An arginine in a loop of the target, a subtilisin inhibitor domain-containing protein from Pseudonocardia, sat where the first helix, second helix and tail of a 93-residue minibinder converged. All structures here were modeled, so every effect on binding is a prediction, not a measurement.

Target sequence: MVAGSTAADPAAFGDVAAFTSPTGNIACRVDGGEARCDVRNRQWTAEGIDGCTDPGLVVGRAGGARASCDGVPAPTDGTALGYDTHVTRGDVTCVSRRTGVECRDAASGHGFSAARASYRLY

Starting binder: NLEALLDIIQKIQMQQMKDQVTFAINQAARRSSSSSSSSSAARRRIRRIRRQARKAYKSMKKDFKKARKKLRKLQRSGASPKALRRLMDDMLE

Folding the sequences together gives this model.
């Protein structure tokens, strides 16, 4: 029997609750079964966040992925999460790529991707 | 050639933005088909979406113009591969 649980990115970064993309453009926090990422330099907006002081993308077990105008912003001084590495806390995994950050809640299958030019909520 | 790569990245990001705008417009139009009283509200939303899109397109063009100027300066000064890679990363994330 082949152990297939490590088919994802082998470069686990470690157990950090607050992190950023390597350029600092994307700041994230994973806490309480929920991931939030804030994109500083973005070319997009989403319904419900136009004019927000601190908009972000959120996913967690309590609900699907959404853009949010509320909540505590992600720390901007978190550890840089190297490209092609991931953080898992509980059921939530966030992956850092050259094209942005993706966070997914494995329990629900919901998630988001965030970058300067685009976002997705699923 | 890094300038060509910036051109490719810009085209990809412009297309992503266009797809998101098209989706938003179609969604707003779909709502109006359920009620005649809501059609003027949907038209206002669609006009707002288009206005915001024009601002975003212009901003993206400005950002890539600045990136090309910065790239040329870095190349003329003999900048390190790390500095060139950071510029590319700034435009991808």
């Amino acid at each position: 029997m082949v152990a297939g649980s490590t088919a994802a990115d082998p470069a686990a970064f470690g157990d950090v609750a607050a992190f950023t993309s390597p350029t600092g453009n994307i700041a994230c926090r994973v806490d309480g079964g929920e991931a939030r990422c804030d994109v500083r330099n973005r070319q997009w907006t989403a319904e419900g966040i136009d004019g927000c002081t601190d908009p972000g993308l959120v996913v967690g077990r309590a609900g699907g992925a959404r853009a949010s105008c509320d909540g505590v912003p992600a720390p901007t001084d978190g550890t840089a999460l190297g490209y092609d590495t991931h953080v898992t806390r509980g059921d939530v995994t966030c992956v850092s790529r050259r094209t942005g950050v993706e966070c997914r809640d494995a329990a629900s299958g919901h998630g988001f991707s965030a970058a300067r030019a685009s976002y997705r909520l699923y | 050639n890094l300038e060509a790569l910036l051109d490719i990245i810009q085209k990809i990001q412009m297309q992503q933005m266009k797809d998101q705008v098209t989706f938003a417009i179609n969604q707003a139009a779909r709502r109006s088909s359920s009620s005649s009283s809501s059609s003027s509200a949907a038209r206002r939303r669609i006009r707002r979406i288009r206005r915001q899109a024009r601002k975003a397109y212009k901003s993206m063009k400005k950002d890539f113009k600045k990136a090309r100027k910065k790239l040329r300066k870095l190349q003329r000064s003999g900048a390190s591969p790390k500095a060139l890679r950071r510029l590319m990363d700034d435009m991808l994330e």

That arginine was Arg116. Binder helix 1 ran along the target from there to Tyr119, helix 2 faced the target loop around Gln43, and helix 3 and the tail met target Thr23, Tyr83 and Arg98. Each mutant was made from the best design so far, called the baseline, and compared with it. Substituted residues below belong to the binder, and their contact partners to the target.

The first mutant changed alanine 56 to tryptophan and aspartate 89 to glutamine. Ala56 in helix 2 had grazed Gln43, while Asp89 in helix 3 had rested against Tyr83 and formed a salt bridge with Arg98. The pair likely made the binder far looser than the starting design. No reliable bound arrangement emerged, so crowding by the large ring and loss of the charge pair both remained possible causes.

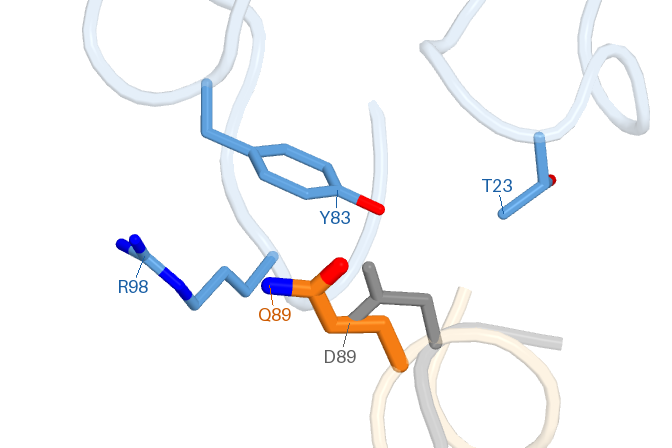
Aspartate 89 to glutamine, with the old side chain in gray, the new in orange, and target Thr23, Tyr83 and Arg98 in blue. Here and below, any dashes link polar atoms that lie close in one sampled model; only those that persist from model to model count as bonds in the text.

Glutamine 16 to arginine replaced a helix 1 residue that had lain against Ser118. This mutant was predicted to be a stronger binder, and it became the baseline. Arg16 reached Thr99, suggesting that the longer side chain suited the gap. Binder Met17 also gained contact with Ala117, and binder Asp90 with Thr23 and Arg116, while binder Gln13 and Gln52 lost their hydrogen bonds to the target.

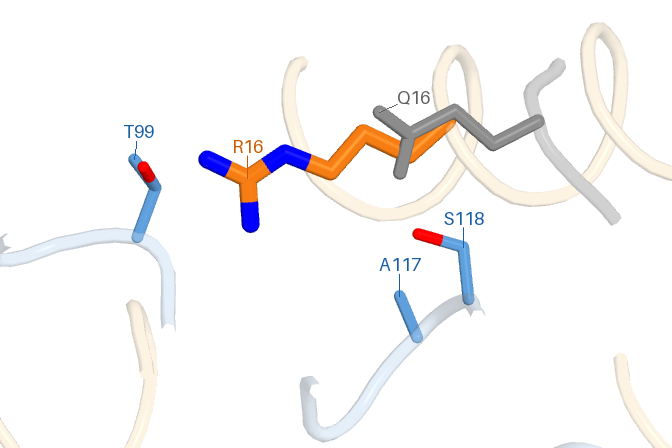
Glutamine 16 to arginine, with target Thr99, Ala117 and Ser118.

Methionine 91 to tryptophan was paired with glutamate 93 to asparagine. Met91 in helix 3 had leaned on Arg116. Glu93, the terminal residue, had hydrogen-bonded to Ser21, Thr23 and Tyr83 and paired its backbone with those of Arg98 and Arg116. The predicted hold on the target was far looser. The binder could not be placed with confidence; the shorter asparagine may have fallen short of its partners, or the tryptophan may not have fitted.

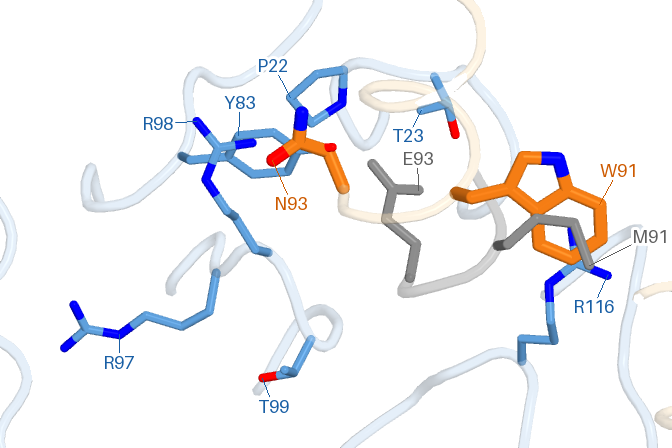
Methionine 91 to tryptophan and glutamate 93 to asparagine, overlaid on the earlier pose near target Thr23, Tyr83, Arg98 and Arg116.

Arginine 16 to isoleucine came with leucine 92 to aspartate. Both old residues had touched Thr99, and Leu92 in helix 3 had also lain along Arg98. The modeled interface was likely much worse than the baseline's. There was no dependable pose to inspect, but shorter reach at 16 or lost nonpolar packing at 92 could have been responsible.

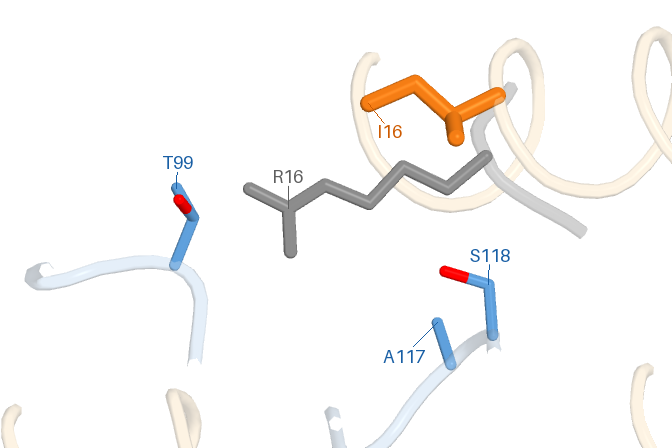
Arginine 16 to isoleucine, overlaid on the earlier pose beside target Thr99, Ala117 and Ser118.

The next mutant took glutamine 20 to leucine and aspartate 63 to tryptophan. Gln20 in helix 1 had touched Ser118 and hydrogen-bonded to the Tyr119 backbone. Asp63 in helix 2 had made a hydrogen bond to Gln43 and a salt bridge to Arg116. Our model estimated that binding was greatly diminished, and it left the pose uncertain. Neither new side chain could reproduce the old polar interactions, so either might have caused the drop.

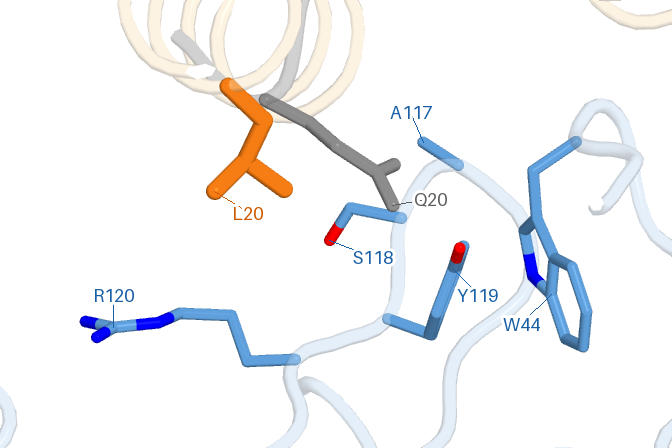
Glutamine 20 to leucine, overlaid on the earlier pose near target Trp44, Ser118, Tyr119 and Arg120.

Aspartate 89 to asparagine, made alone, removed the charge from the residue that had met Tyr83 and Arg98. In the prediction, it made the binder far looser than the baseline. Asn89 lost both partners and only brushed Thr23. Because the two side chains are nearly the same size, the salt bridge to Arg98 was probably what mattered.

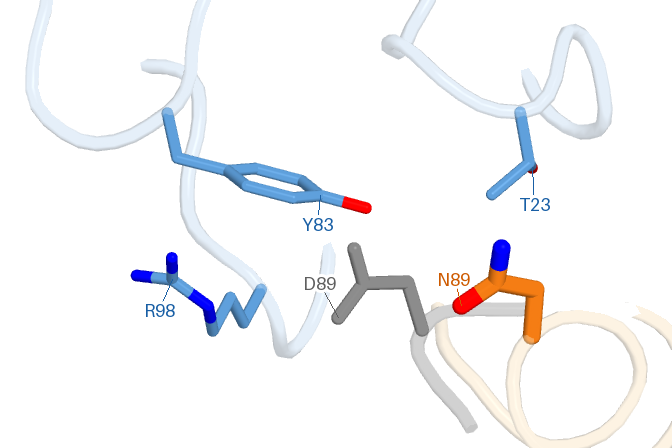
Aspartate 89 to asparagine, with target Thr23, Tyr83 and Arg98.

Alanine 56 to leucine and leucine 92 to methionine altered the small residue near Gln43 and the branched one against Arg98 and Thr99. The mutant was computed to be a much weaker binder. Leu56 gained packing with Gln43 and Trp44, but Met92 scarcely reached its partners and binder Met17 left Ala117. Poorer packing at 92 may have outweighed the gain, or the bulk at 56 may itself have been unwelcome.

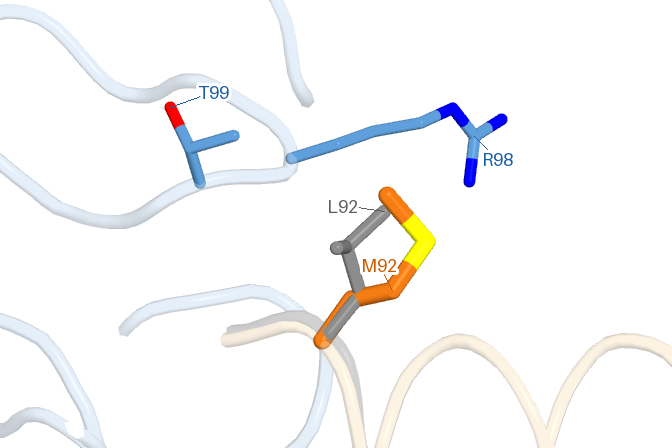
Leucine 92 to methionine, beside target Arg98 and Thr99.

Glutamine 52 to leucine was combined with aspartate 63 to alanine, both in helix 2. Gln52 had skimmed Thr45, and Asp63 had bonded to Gln43 and Arg116. The expected effect was a looser hold. Leu52 settled against Thr45 and Ala46, Ala63 kept only packing with Gln43, and binder Arg16 left Thr99. The added nonpolar contact apparently did not repay the lost hydrogen bond and salt bridge.

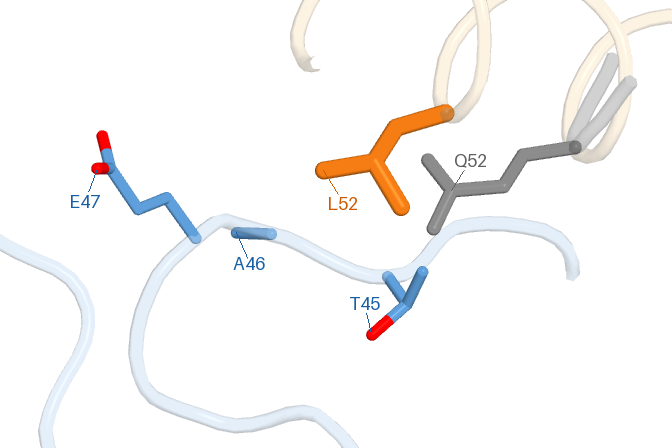
Glutamine 52 to leucine, with target Thr45, Ala46 and Glu47.

Another helix 2 mutant changed alanine 56 to lysine and methionine 60 to leucine. Ala56 had sat at the edge of Gln43, and Met60 against Gln43 and Ala117. The predicted interface was far worse than the baseline's. With no trustworthy pose, the cause stayed open, though a long charged residue or a newly branched one might have fitted poorly beside Gln43.

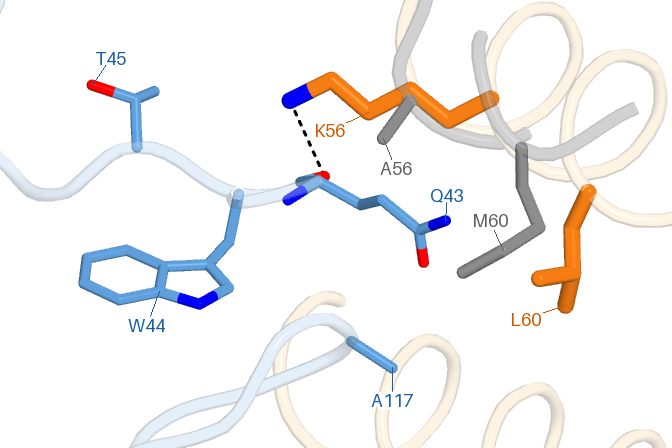
Alanine 56 to lysine and methionine 60 to leucine, with target Gln43, Trp44, Thr45 and Ala117.

Methionine 17 to isoleucine accompanied aspartate 90 to serine. Met17 in helix 1 had touched Gln43 and Ala117. Asp90 in helix 3 had touched Thr23 and held Arg116 through a backbone hydrogen bond and a salt bridge. Our model estimated that the pair boosted binding, and both substitutions were carried forward. Ile17 kept only Ala117, Ser90 kept everything but the salt bridge, and binder Met60 gained packing with Arg116. That bridge seemed dispensable, though neither substitution could be credited alone.

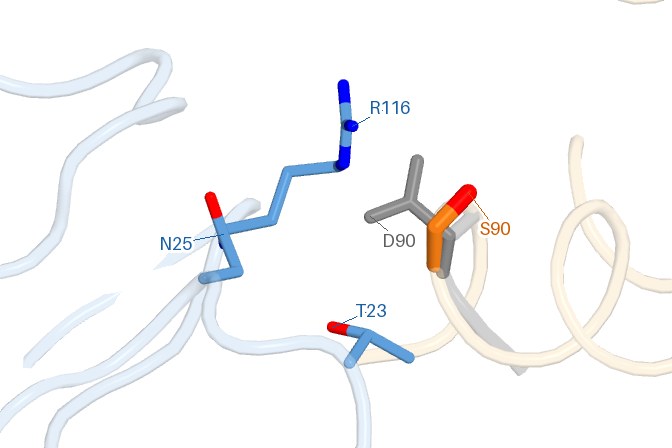
Aspartate 90 to serine, with target Thr23, Asn25 and Arg116.

Glutamine 13 to leucine was tried with glutamate 93 to glutamine. Gln13 in helix 1 had rested on Ala117, and Glu93 had bonded to Ser21, Thr23 and Tyr83. The substitutions likely made the modeled binder far looser, and its position was unresolved. Neutralizing the terminal side chain was a plausible cause, but this mutant could not separate that from the leucine.

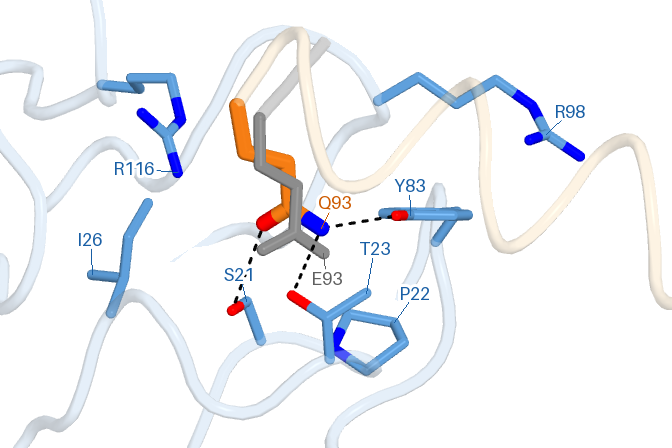
Glutamate 93 to glutamine, among target Ser21, Thr23, Tyr83, Arg98 and Arg116.

Glutamine 13 to asparagine and glutamine 52 to asparagine shortened the amide on Ala117 and the one that now lightly met Thr45 and Asp50. The mutant was predicted to bind more strongly and became the baseline. Asn13 stayed on Ala117 and Asn52 sat more firmly on Thr45, while binder Ile17 lost Ala117 and binder Met60 lost Arg116 and Ala117. Shorter amides may have fitted more easily, but the contacts did not clearly explain the gain.

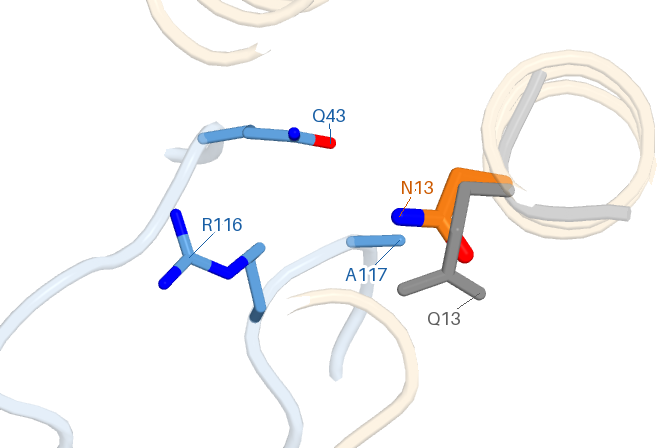
Glutamine 13 to asparagine, with target Gln43, Arg116 and Ala117.

Phenylalanine 23 to arginine replaced a helix 1 ring that had lain against Arg120. The predicted hold was neither tighter nor looser, and the baseline was retained. Arg23 kept that packing and added a hydrogen bond to the Tyr119 backbone, a gain perhaps canceled by its positive charge lying close to target Arg120.

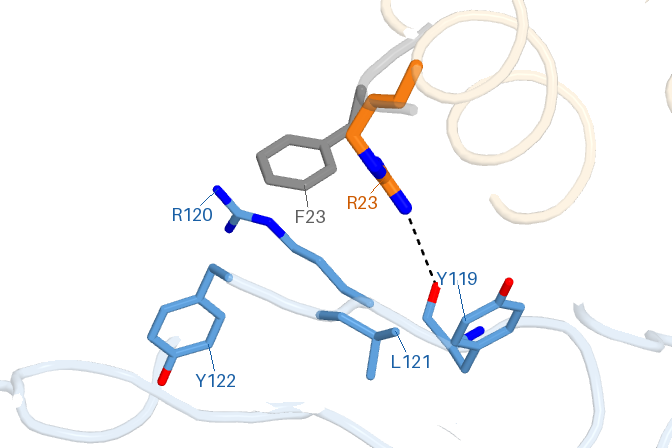
Phenylalanine 23 to arginine, with target Tyr119, Arg120, Leu121 and Tyr122.

Arginine 86 to valine came with glutamate 93 to serine. Arg86 in helix 3 had hydrogen-bonded to the backbones of Pro22 and Thr23, and Glu93 to Ser21, Thr23 and Tyr83. The computed interface was likely far worse than the baseline's. Val86 hardly reached Thr23, and Ser93 was left with packing on Thr99 and a backbone bond to Arg116. Serine was probably too short for the glutamate's network, although the valine could have contributed.

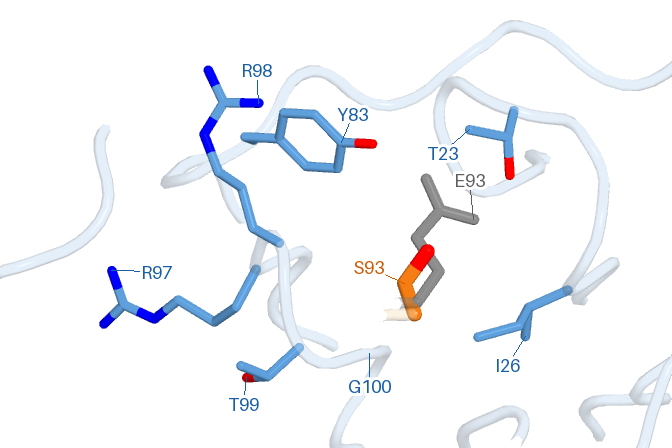
Glutamate 93 to serine, near target Thr23, Tyr83, Arg98 and Thr99.

Methionine 60 to leucine and glutamate 93 to glutamine changed the residue lying on Gln43 and the acid bonded to Ser21, Thr23 and Tyr83. Our model estimated that binding fell sharply. Leu60 traded its packing for a backbone hydrogen bond with Gln43, Gln93 kept the glutamate's hydrogen-bond partners, and binder Ser90 left Thr23. Lost charge and lost methionine packing may both have counted.

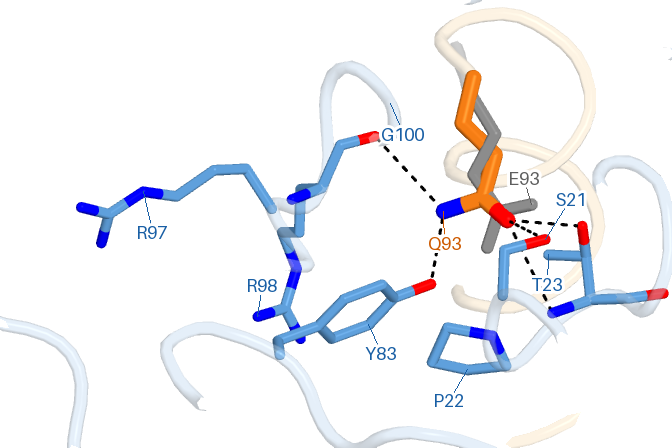
Glutamate 93 to glutamine, with target Ser21, Thr23, Tyr83 and Arg98.

Arginine 48 to leucine was paired with arginine 86 to alanine. Arg48 in helix 2 had formed a salt bridge with Glu47, and Arg86 had bonded to the backbone at Pro22 and Thr23. The pair left predicted binding about where it was and was not kept. Leu48 lay against Glu47, Ala86 just grazed Thr23, and binder Asp19 and Gln20 picked up hydrogen bonds with Arg120. Either the old bonds were worth little or the new ones compensated.

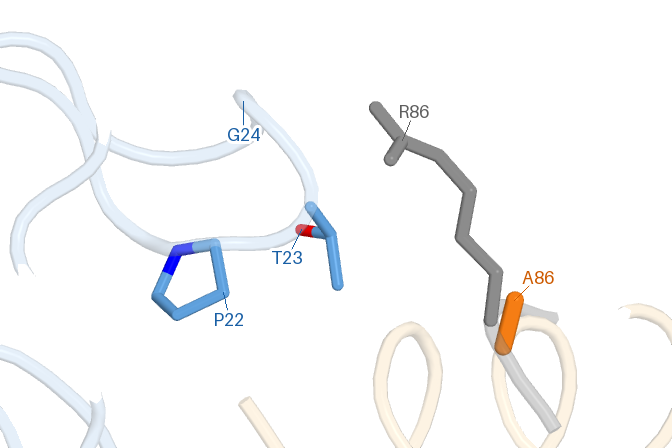
Arginine 86 to alanine, with target Pro22, Thr23 and Gly24.

Glutamate 93 to glutamine was then made alone, placing an amide where the acid had met Ser21, Thr23 and Tyr83. This mutant was predicted to be a weaker binder than the baseline. Gln93 still bonded to those residues and added a backbone hydrogen bond with Asn25, while contacts shifted along binder helices 1 and 2. Hydroxyl groups generally bond more strongly to a carboxylate than to an amide, which may explain why similar contacts were not enough.

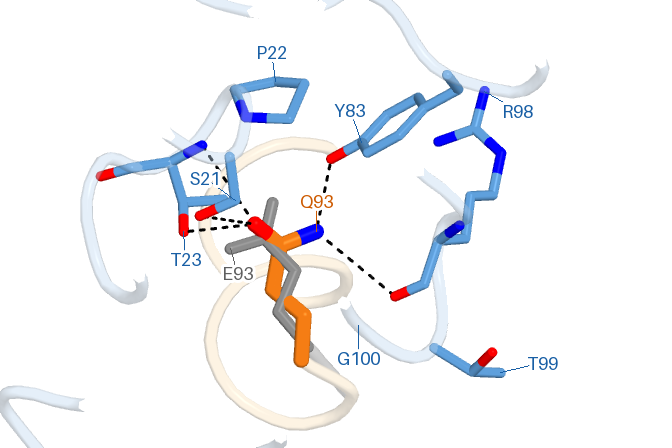
Glutamate 93 to glutamine, beside target Ser21, Thr23, Tyr83 and Thr99.

Arginine 86 to phenylalanine put a ring in place of the side chain bonded to the Pro22 and Thr23 backbones. The modeled hold was essentially unchanged, so the baseline stood. Phe86 rested on Thr23 without those hydrogen bonds, and binder Arg48 lost its bridge to Glu47. These polar contacts probably added little that packing could not replace.

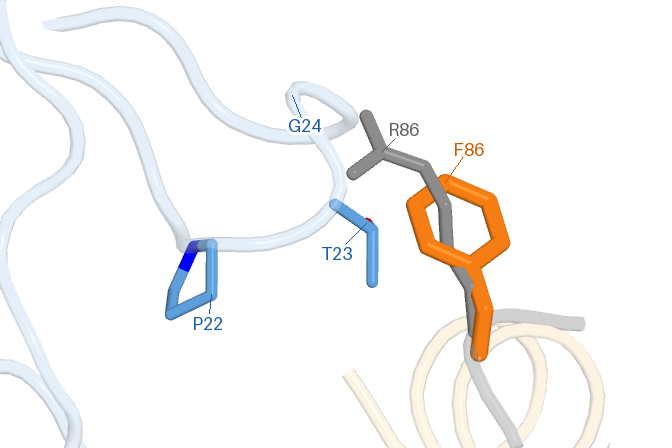
Arginine 86 to phenylalanine, with target Pro22, Thr23 and Gly24.

Aspartate 63 to histidine and glutamate 93 to tyrosine replaced the acid that had held Gln43 and Arg116 and the one among Ser21, Thr23 and Tyr83. The predicted interface was far worse than the baseline's, and no convincing pose was found. Each position had exchanged a negative charge for a ring, and either exchange could have been costly.

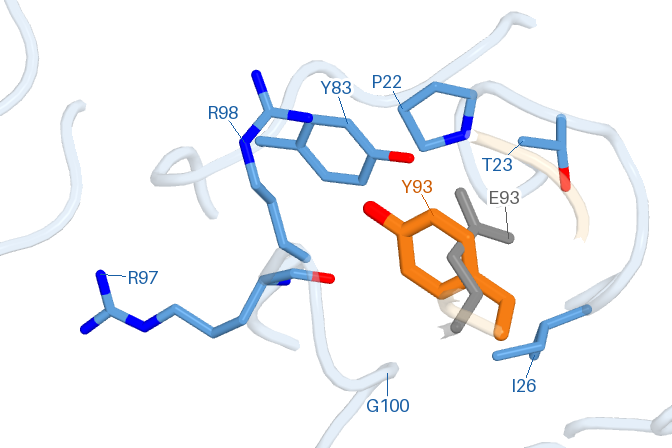
Glutamate 93 to tyrosine, overlaid on the earlier pose near target Thr23, Tyr83 and Arg98.

The best design overall carried glutamine 13 to asparagine, glutamine 16 to arginine, methionine 17 to isoleucine, glutamine 52 to asparagine and aspartate 90 to serine. Its interface was modeled with confidence, and it was predicted to bind far better than the start.

Final binder: NLEALLDIIQKINMQRIKDQVTFAINQAARRSSSSSSSSSAARRRIRRIRRNARKAYKSMKKDFKKARKKLRKLQRSGASPKALRRLMDSMLE

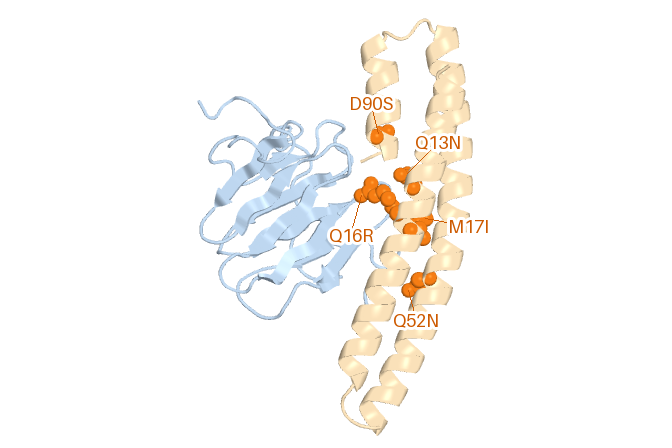
The final complex, with the target in pale blue, the binder in pale orange and the substituted side chains as orange spheres.

The predictions most clearly favored two acids on the binder: glutamate at 93, among the hydroxyls of target Ser21, Thr23 and Tyr83, and aspartate at 89, against target Arg98. Even the matching amide lowered predicted binding at each. Arginine at 16, reaching target Thr99, was favored over glutamine. Paired substitutions gave less direct support for keeping binder Asp63 beside target Gln43 and Arg116, Leu92 on Arg98 and Thr99, Met60 on Gln43, Met91 on Arg116 and Gln20 at the Tyr119 backbone.

Around these, the predictions favored compact residues, tested only in pairs: asparagines at 13 and 52, and isoleucine at 17 with serine at 90. Binder positions 23, 48 and 86 tolerated quite different chemistry without gain. The changes to avoid were neutralizing the acids at 89, 93 and probably 63, and perhaps enlarging Ala56, since every mutant that did so, always alongside another substitution, was predicted to bind far more weakly.